# Editing a minibinder against a Poaceae PRORP protein

The target is the pentacotripeptide-repeat region of a PRORP domain-containing protein from Poaceae.

Target sequence: MEDAMAVKEAMAKKGISPNVRTYNCLITGFSRNGDWRSASGLLDEMKEKGIVADVVTYNVLIEALCCKGEVRKAVKLLDEMSKVGLVPNYLTYNTIIQGFCDKGNIKASYEIRTRMEKCRKRANVVMYNVLIKYFYRIGNVEEADDLLNEMLDKGLVPNGITYETIKKGMTEKGYVPDIR

Starting binder: MSEEKFYALLALLFIISNFKNKKRLIKFLEREKEEEEDEDIKELLNALIEIVKSQKSIKEAIEKAKEEINKFMKNN

This is the structural model for those sequences.
């Protein structure tokens, strides 16, 4: 982190103005170090300098809030994206869905999925992998199986992460599904 | 066989059994074959791909694929 601030200071010394990429790198660095107060302060600085935050800016902050367990605040940033005319992407929604799963709030995860689908972003393999992993983790293998069937019924093709998630869930829980 | 290999084959049986479309099942199997490091399992996946391609219905493809996996498990 101090190397990133040093780069920003060196840029200013040479008369080079920071751009959105500079701020995104700094925000990412502070967020990964758990210093999200500094990361949030950089967002405020961007606004004051007229540097327009983009989807990457918001996704970094949303990820940081979700990792900290403050998922309701991440939803507020999701709402702010819409107000400023930014379109959340699959990473935006899947990060928040993962955050609610990590908090054990599956109802809120499904509400975010519904919201994503209303914005014409169909649930994808990544979202299903997040949900399947959650249900294996809590021992609800029946729901994990139902989600796999739902994914396949929608024409999605499981990927290597899907397979590893299911294999790990079976190994760790000793689960042998009813194969028909 | 190792416990890890056993659960890998169970996961494969489970995933295959839920497919509704031959083309998508083949795509899944080909993707898994590309990433597989165990030569015995890679050979099994290759055999499964050929079995699924040879069947007209997804139901028959799954049944024969399950038989092949079960045979592999008994022989190893």
């Amino acid at each position: 982190m101090e190397d990133a601030m040093a780069v920003k200071e060196a840029m200013a010394k040479k008369g080079i103005s920071p751009n959105v990429r500079t701020y995104n790198c700094l925000i990412t660095g502070f967020s990964r170090n758990g210093d999200w107060r500094s990361a949030s302060g950089l967002l405020d600085e961007m606004k004051e300098k007229g540097i327009v935050a983009d989807v990457v800016t918001y996704n970094v902050l949303i990820e940081a809030l979700c990792c900290k367990g403050e998922v309701r605040k991440a939803v507020k940033l999701l709402d702010e994206m819409s107000k400023v005319g930014l379109v959340p992407n699959y990473l935006t929604y899947n990060t928040i869905i993962q955050g609610f799963c990590d908090k054990g709030n599956i109802k809120a995860s499904y509400e975010i999925r519904t919201r994503m689908e209303k914005c014409r972003k169909r649930a994808n393999v990544v979202m299903y992998n997040v949900l399947i992993k959650y249900f294996y983790r809590i021992g609800n293998v029946e729901e994990a199986d139902d989600l796999l069937n739902e994914m396949l019924d929608k024409g999605l093709v499981p990927n290597g992460i899907t397979y590893e998630t299911i294999k790990k869930g079976m190994t760790e829980k000793g689960y042998v599904p009813d194969i028909r | 066989m190792s416990e890890e290999k056993f659960y890998a084959l169970l996961a494969l049986l489970f995933i295959i059994s839920n497919f509704k479309n031959k083309k998508r099942l083949i795509k899944f199997l080909e993707r898994e074959k590309e990433e597989e490091e165990d030569e015995d399992i890679k050979e099994l996946l290759n055999a499964l791909i050929e079995i699924v391609k040879s069947q007209k219905s997804i139901k028959e493809a799954i049944e024969k694929a399950k038989e092949e996996i079960n045979k592999f498990m008994k022989n190893n």

All structures and binding changes here are computed predictions, not measurements.

## Round 1: F to W at position 19

What does tryptophan do in this binder loop?

Prediction: The edit is predicted to impair binding. F19 rests against target L152 and P158, whereas the variant cannot be placed reliably. The larger ring may fit poorly there.

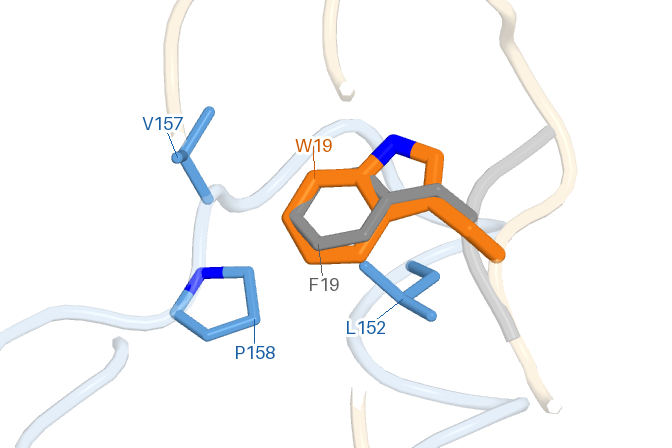
F to W at position 19 near target L152 and P158, with the old side chain gray, the new one orange and target residues blue. These views use one predicted model apiece and draw its polar contacts as dashes; the description keeps to bonds found in a majority of the models.

## Round 2: I to M at position 15

How does methionine compare in the binder's first helix?

Prediction: It is inferior by the score. I15 meets target Y163 and I166, while methionine's contacts are uncertain. This hydrophobic patch may prefer a stiffer, branched side chain.

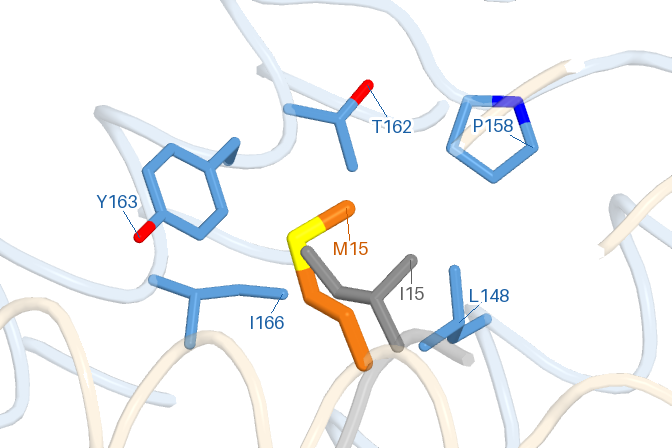
I to M at position 15 near target Y163 and I166.

## Round 3: A to M at position 8

What follows from lengthening this first-helix side chain?

Prediction: The edit is predicted to be harmful. A8 lies against target K167 and makes a backbone hydrogen bond to target Y163. The variant has no dependable placement, perhaps because methionine crowds this close approach.

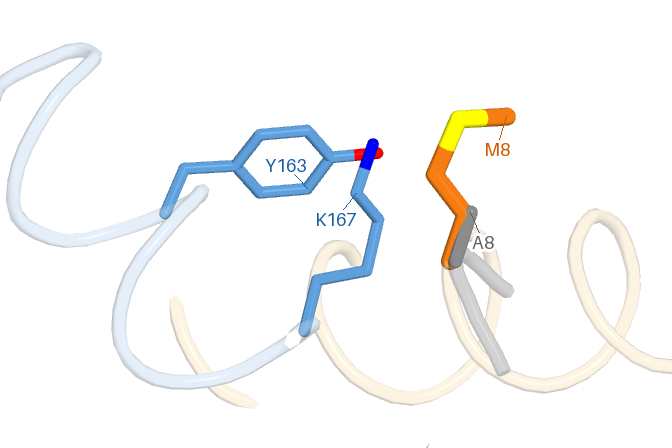
A to M at position 8 near target Y163 and K167.

## Round 4: F to K at position 28

How does lysine fare in the binder's second helix?

Prediction: By the score, it is inferior. F28 touches target P158, and the variant's arrangement is unresolved. Aromatic rings pair well with proline, a fit lysine probably cannot reproduce.

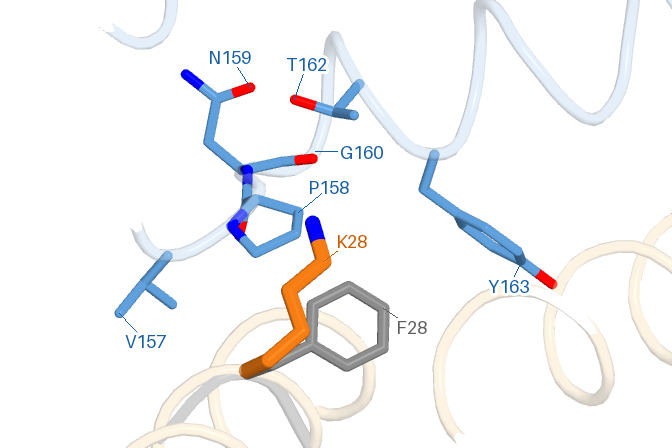
F to K at position 28, overlaid on the earlier pose near target P158.

## Round 5: A to S at position 11, F to I at position 14

What happens when these first-helix edits come together?

Prediction: They are predicted to impair binding, so the starting design remains the incumbent. A11 sits against target Y163 and K167, while F14 spans target D145, L148, M170, P177 and I179. No trustworthy structure emerges, and neither edit can be blamed individually.

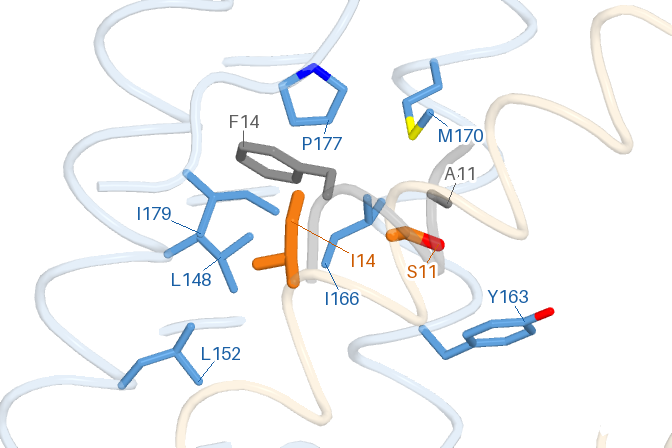
A to S at position 11 and F to I at position 14 near target Y163 and M170.

## Round 6: N to K at position 18

What does a positive charge do at the end of the first helix?

Prediction: It is predicted to improve binding, and K18 joins the incumbent. N18 hydrogen-bonds to target N149; K18 instead forms a salt bridge with target D145 and lies along target L148 and L152. Its charged tip and long hydrocarbon stem plausibly outweigh the loss of binder R31's hydrogen bond to the target P158 backbone.

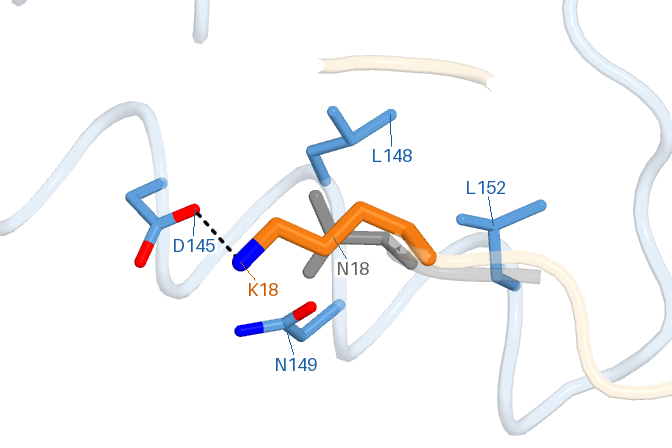
N to K at position 18 near target D145, L148 and L152.

## Round 7: L to K at position 45

Does lysine in the third helix change anything?

Prediction: The edit is predicted to be harmless but brings no clear gain, and it is not kept. L45 has no lasting target contact, and K45 only grazes target Y163. Binder R24 and R31 gain hydrogen bonds to the target backbone at G155 and P158, without evident benefit.

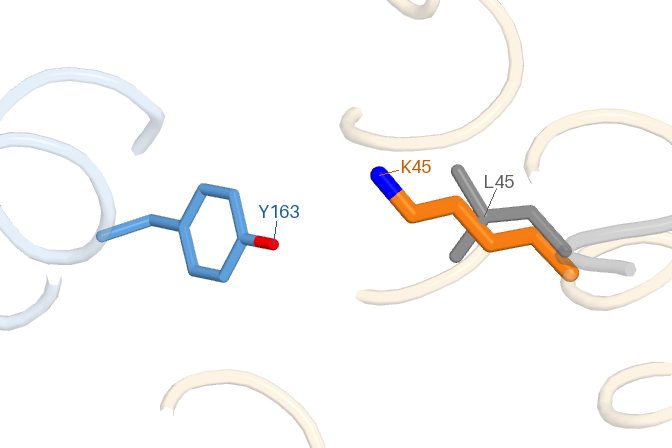
L to K at position 45 near target Y163.

## Round 8: A to G at position 11

What is the effect of removing this methyl group?

Prediction: It is predicted to be very harmful. A11 nestles against target Y163 and K167, and the glycine variant finds no convincing position. Glycine may both leave a gap and loosen the first helix.

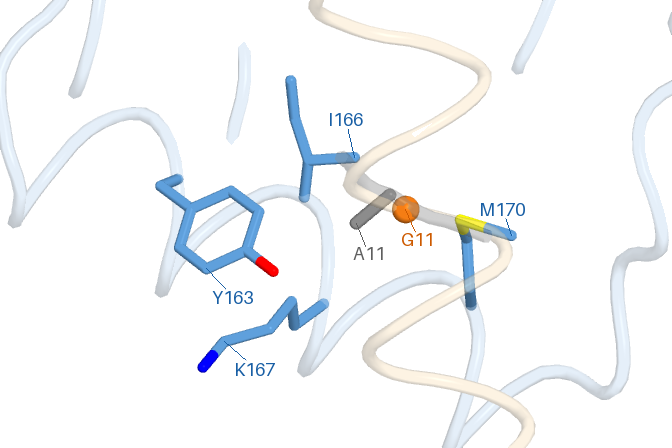
A to G at position 11 near target Y163 and K167.

## Round 9: A to S at position 11, F to H at position 19

How do more polar residues fare in the first helix and adjoining loop?

Prediction: The pair is far inferior by the score. A11 contacts target Y163 and K167, and F19 contacts target L152 and P158; their replacements' contacts are unknown. Polarity may be costly at either site, but the effects are not separated.

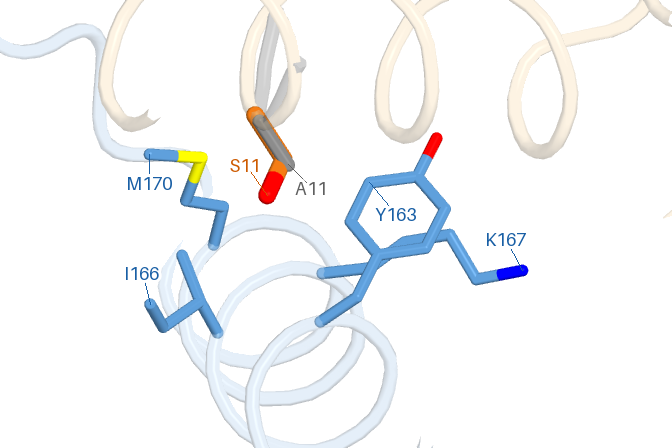
A to S at position 11, overlaid on the earlier pose near target Y163 and K167.

## Round 10: R to E at position 31

What does reversing this second-helix charge do?

Prediction: The variant is superior by the score and becomes the incumbent. R31 only brushes target V157 and P158, and E31 makes no persistent target contact. The contacts do not explain the gain.

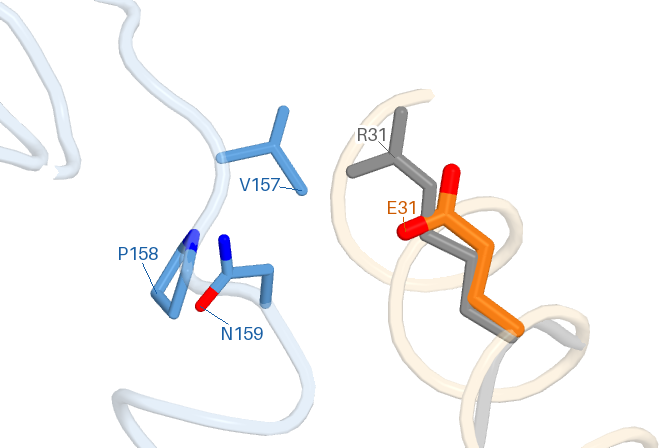
R to E at position 31 near target V157 and P158.

## Round 11: K to D at position 18

What about a charge reversal in the first helix?

Prediction: This edit is predicted to impair binding severely. K18 pairs with target D145 and leans on target N149 and L152. The variant's geometry is uncertain, but aspartate probably repels D145 and covers less of the neighbouring surface.

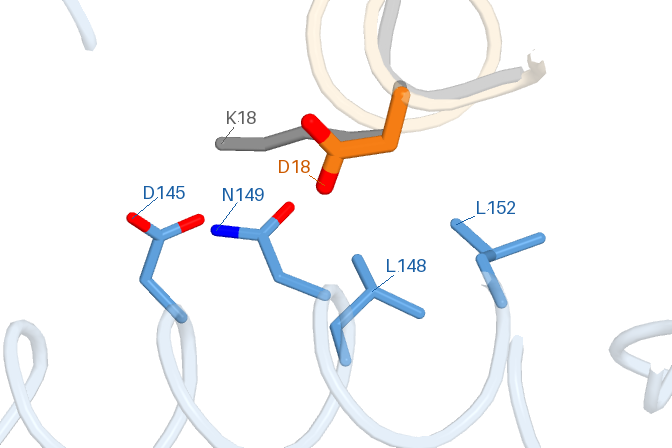
K to D at position 18, overlaid on the earlier pose near target D145 and L152.

## Round 12: F to N at position 19, R to Q at position 24

How do amides compare in the loop and second helix?

Prediction: Together they are predicted to be very harmful. F19 covers target L152 and P158, and R24 lies against target G155 and V157. The variant yields no reliable complex, and losing either set of contacts could be responsible.

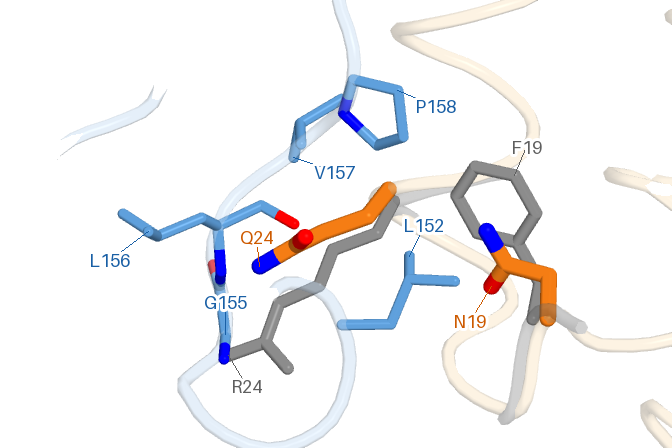
F to N at position 19 and R to Q at position 24, overlaid on the earlier pose near target L152, G155 and P158.

## Round 13: Y to L at position 7, F to L at position 28

What happens when leucine replaces a ring in each of the first two helices?

Prediction: By the score, the result is far inferior. Y7 rests on target M170 and T171, and F28 on target P158. The leucines cannot be located with confidence; either may lack a ring's reach and flat face.

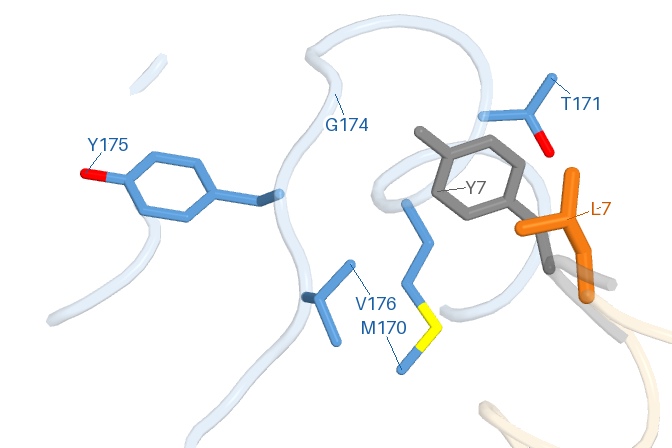
Y to L at position 7 near target M170 and T171.

## Round 14: L to K at position 45, K to M at position 66

How do these edits in the third and fourth helices combine?

Prediction: They are predicted to be helpful, and both are kept. Position 45 has no stable target contact before or after. K66 skims target I179 and R180, whereas M66 settles against I179. That hydrophobic contact may explain the gain, although K45 alone is tested only on an earlier incumbent.

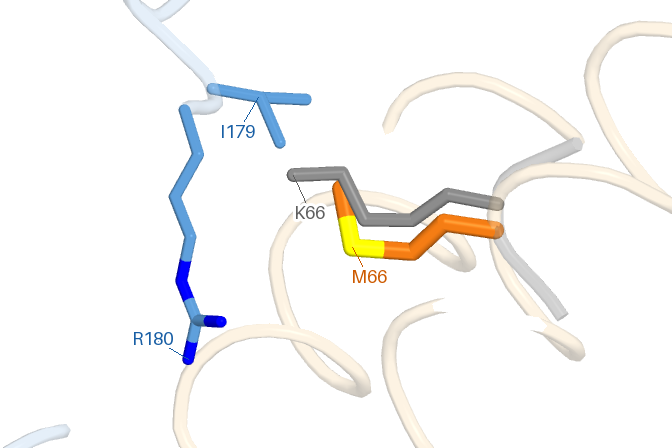
K to M at position 66 near target I179 and R180.

## Round 15: L to M at position 13, F to Q at position 14

What comes of editing these first-helix neighbours?

Prediction: The pair is predicted to improve binding and enters the incumbent. M13 keeps leucine's contact with target I179 and adds target R180. Q14 gives up phenylalanine's contacts with target L148 and I179, retains M170 and P177, and hydrogen-bonds to D145.

Elsewhere, binder A11 gains target I166 and binder I15 gains target P158, while binder L10 loses target M170 and binder F28 loses target Y163. An amide may suit the acidic edge of this patch, but neither edit is tested alone.

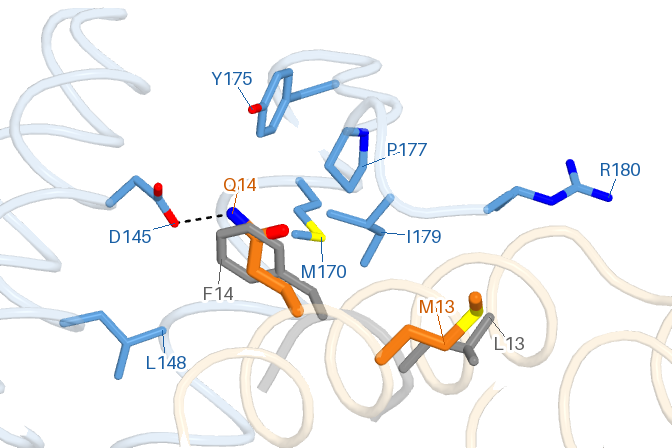
L to M at position 13 and F to Q at position 14 near target D145, M170 and I179.

## The resulting design

The best design overall is: MSEEKFYALLALMQIISKFKNKKRLIKFLEEEKEEEEDEDIKELKNALIEIVKSQKSIKEAIEKAMEEINKFMKNN

It carries M13, Q14, K18, E31, K45 and M66. It is far superior to the start by the score, and its interface is predicted with confidence.

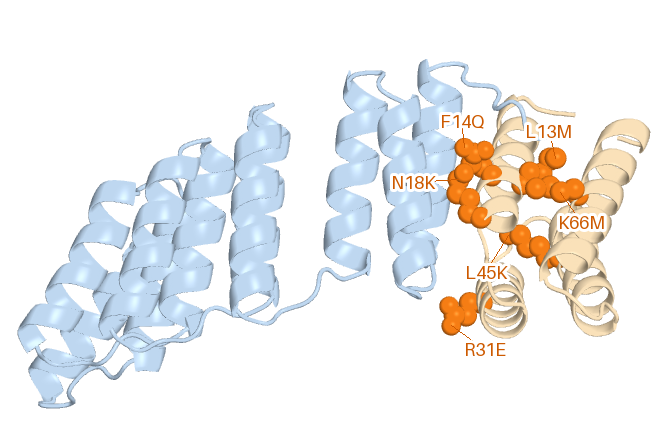
The whole final complex, with the target pale blue, the binder pale orange and side chains that differ from the start as orange spheres.

## What this target wants

The predictions favor a first helix that fits closely against target Y163, I166 and K167, with small alanines at binder positions 8 and 11 and isoleucine at 15. They also favor keeping the binder's rings at 19 and 28, against target P158. Binder Y7, against target M170 and T171, seems worth keeping too, though it is edited only in a pair.

The target's acidic residues call for complementary partners: binder K18 and Q14 meet D145, and the unedited binder K20 meets D153. Methionines at binder positions 13 and 66 appear to suit the surface around target I179, although their support, like that for Q14, comes from paired edits. Binder E31 is favored without an evident contact.

The predictions argue against aspartate at binder position 18, glycine at 11, methionine at 8 or 15, tryptophan at 19 and lysine at 28.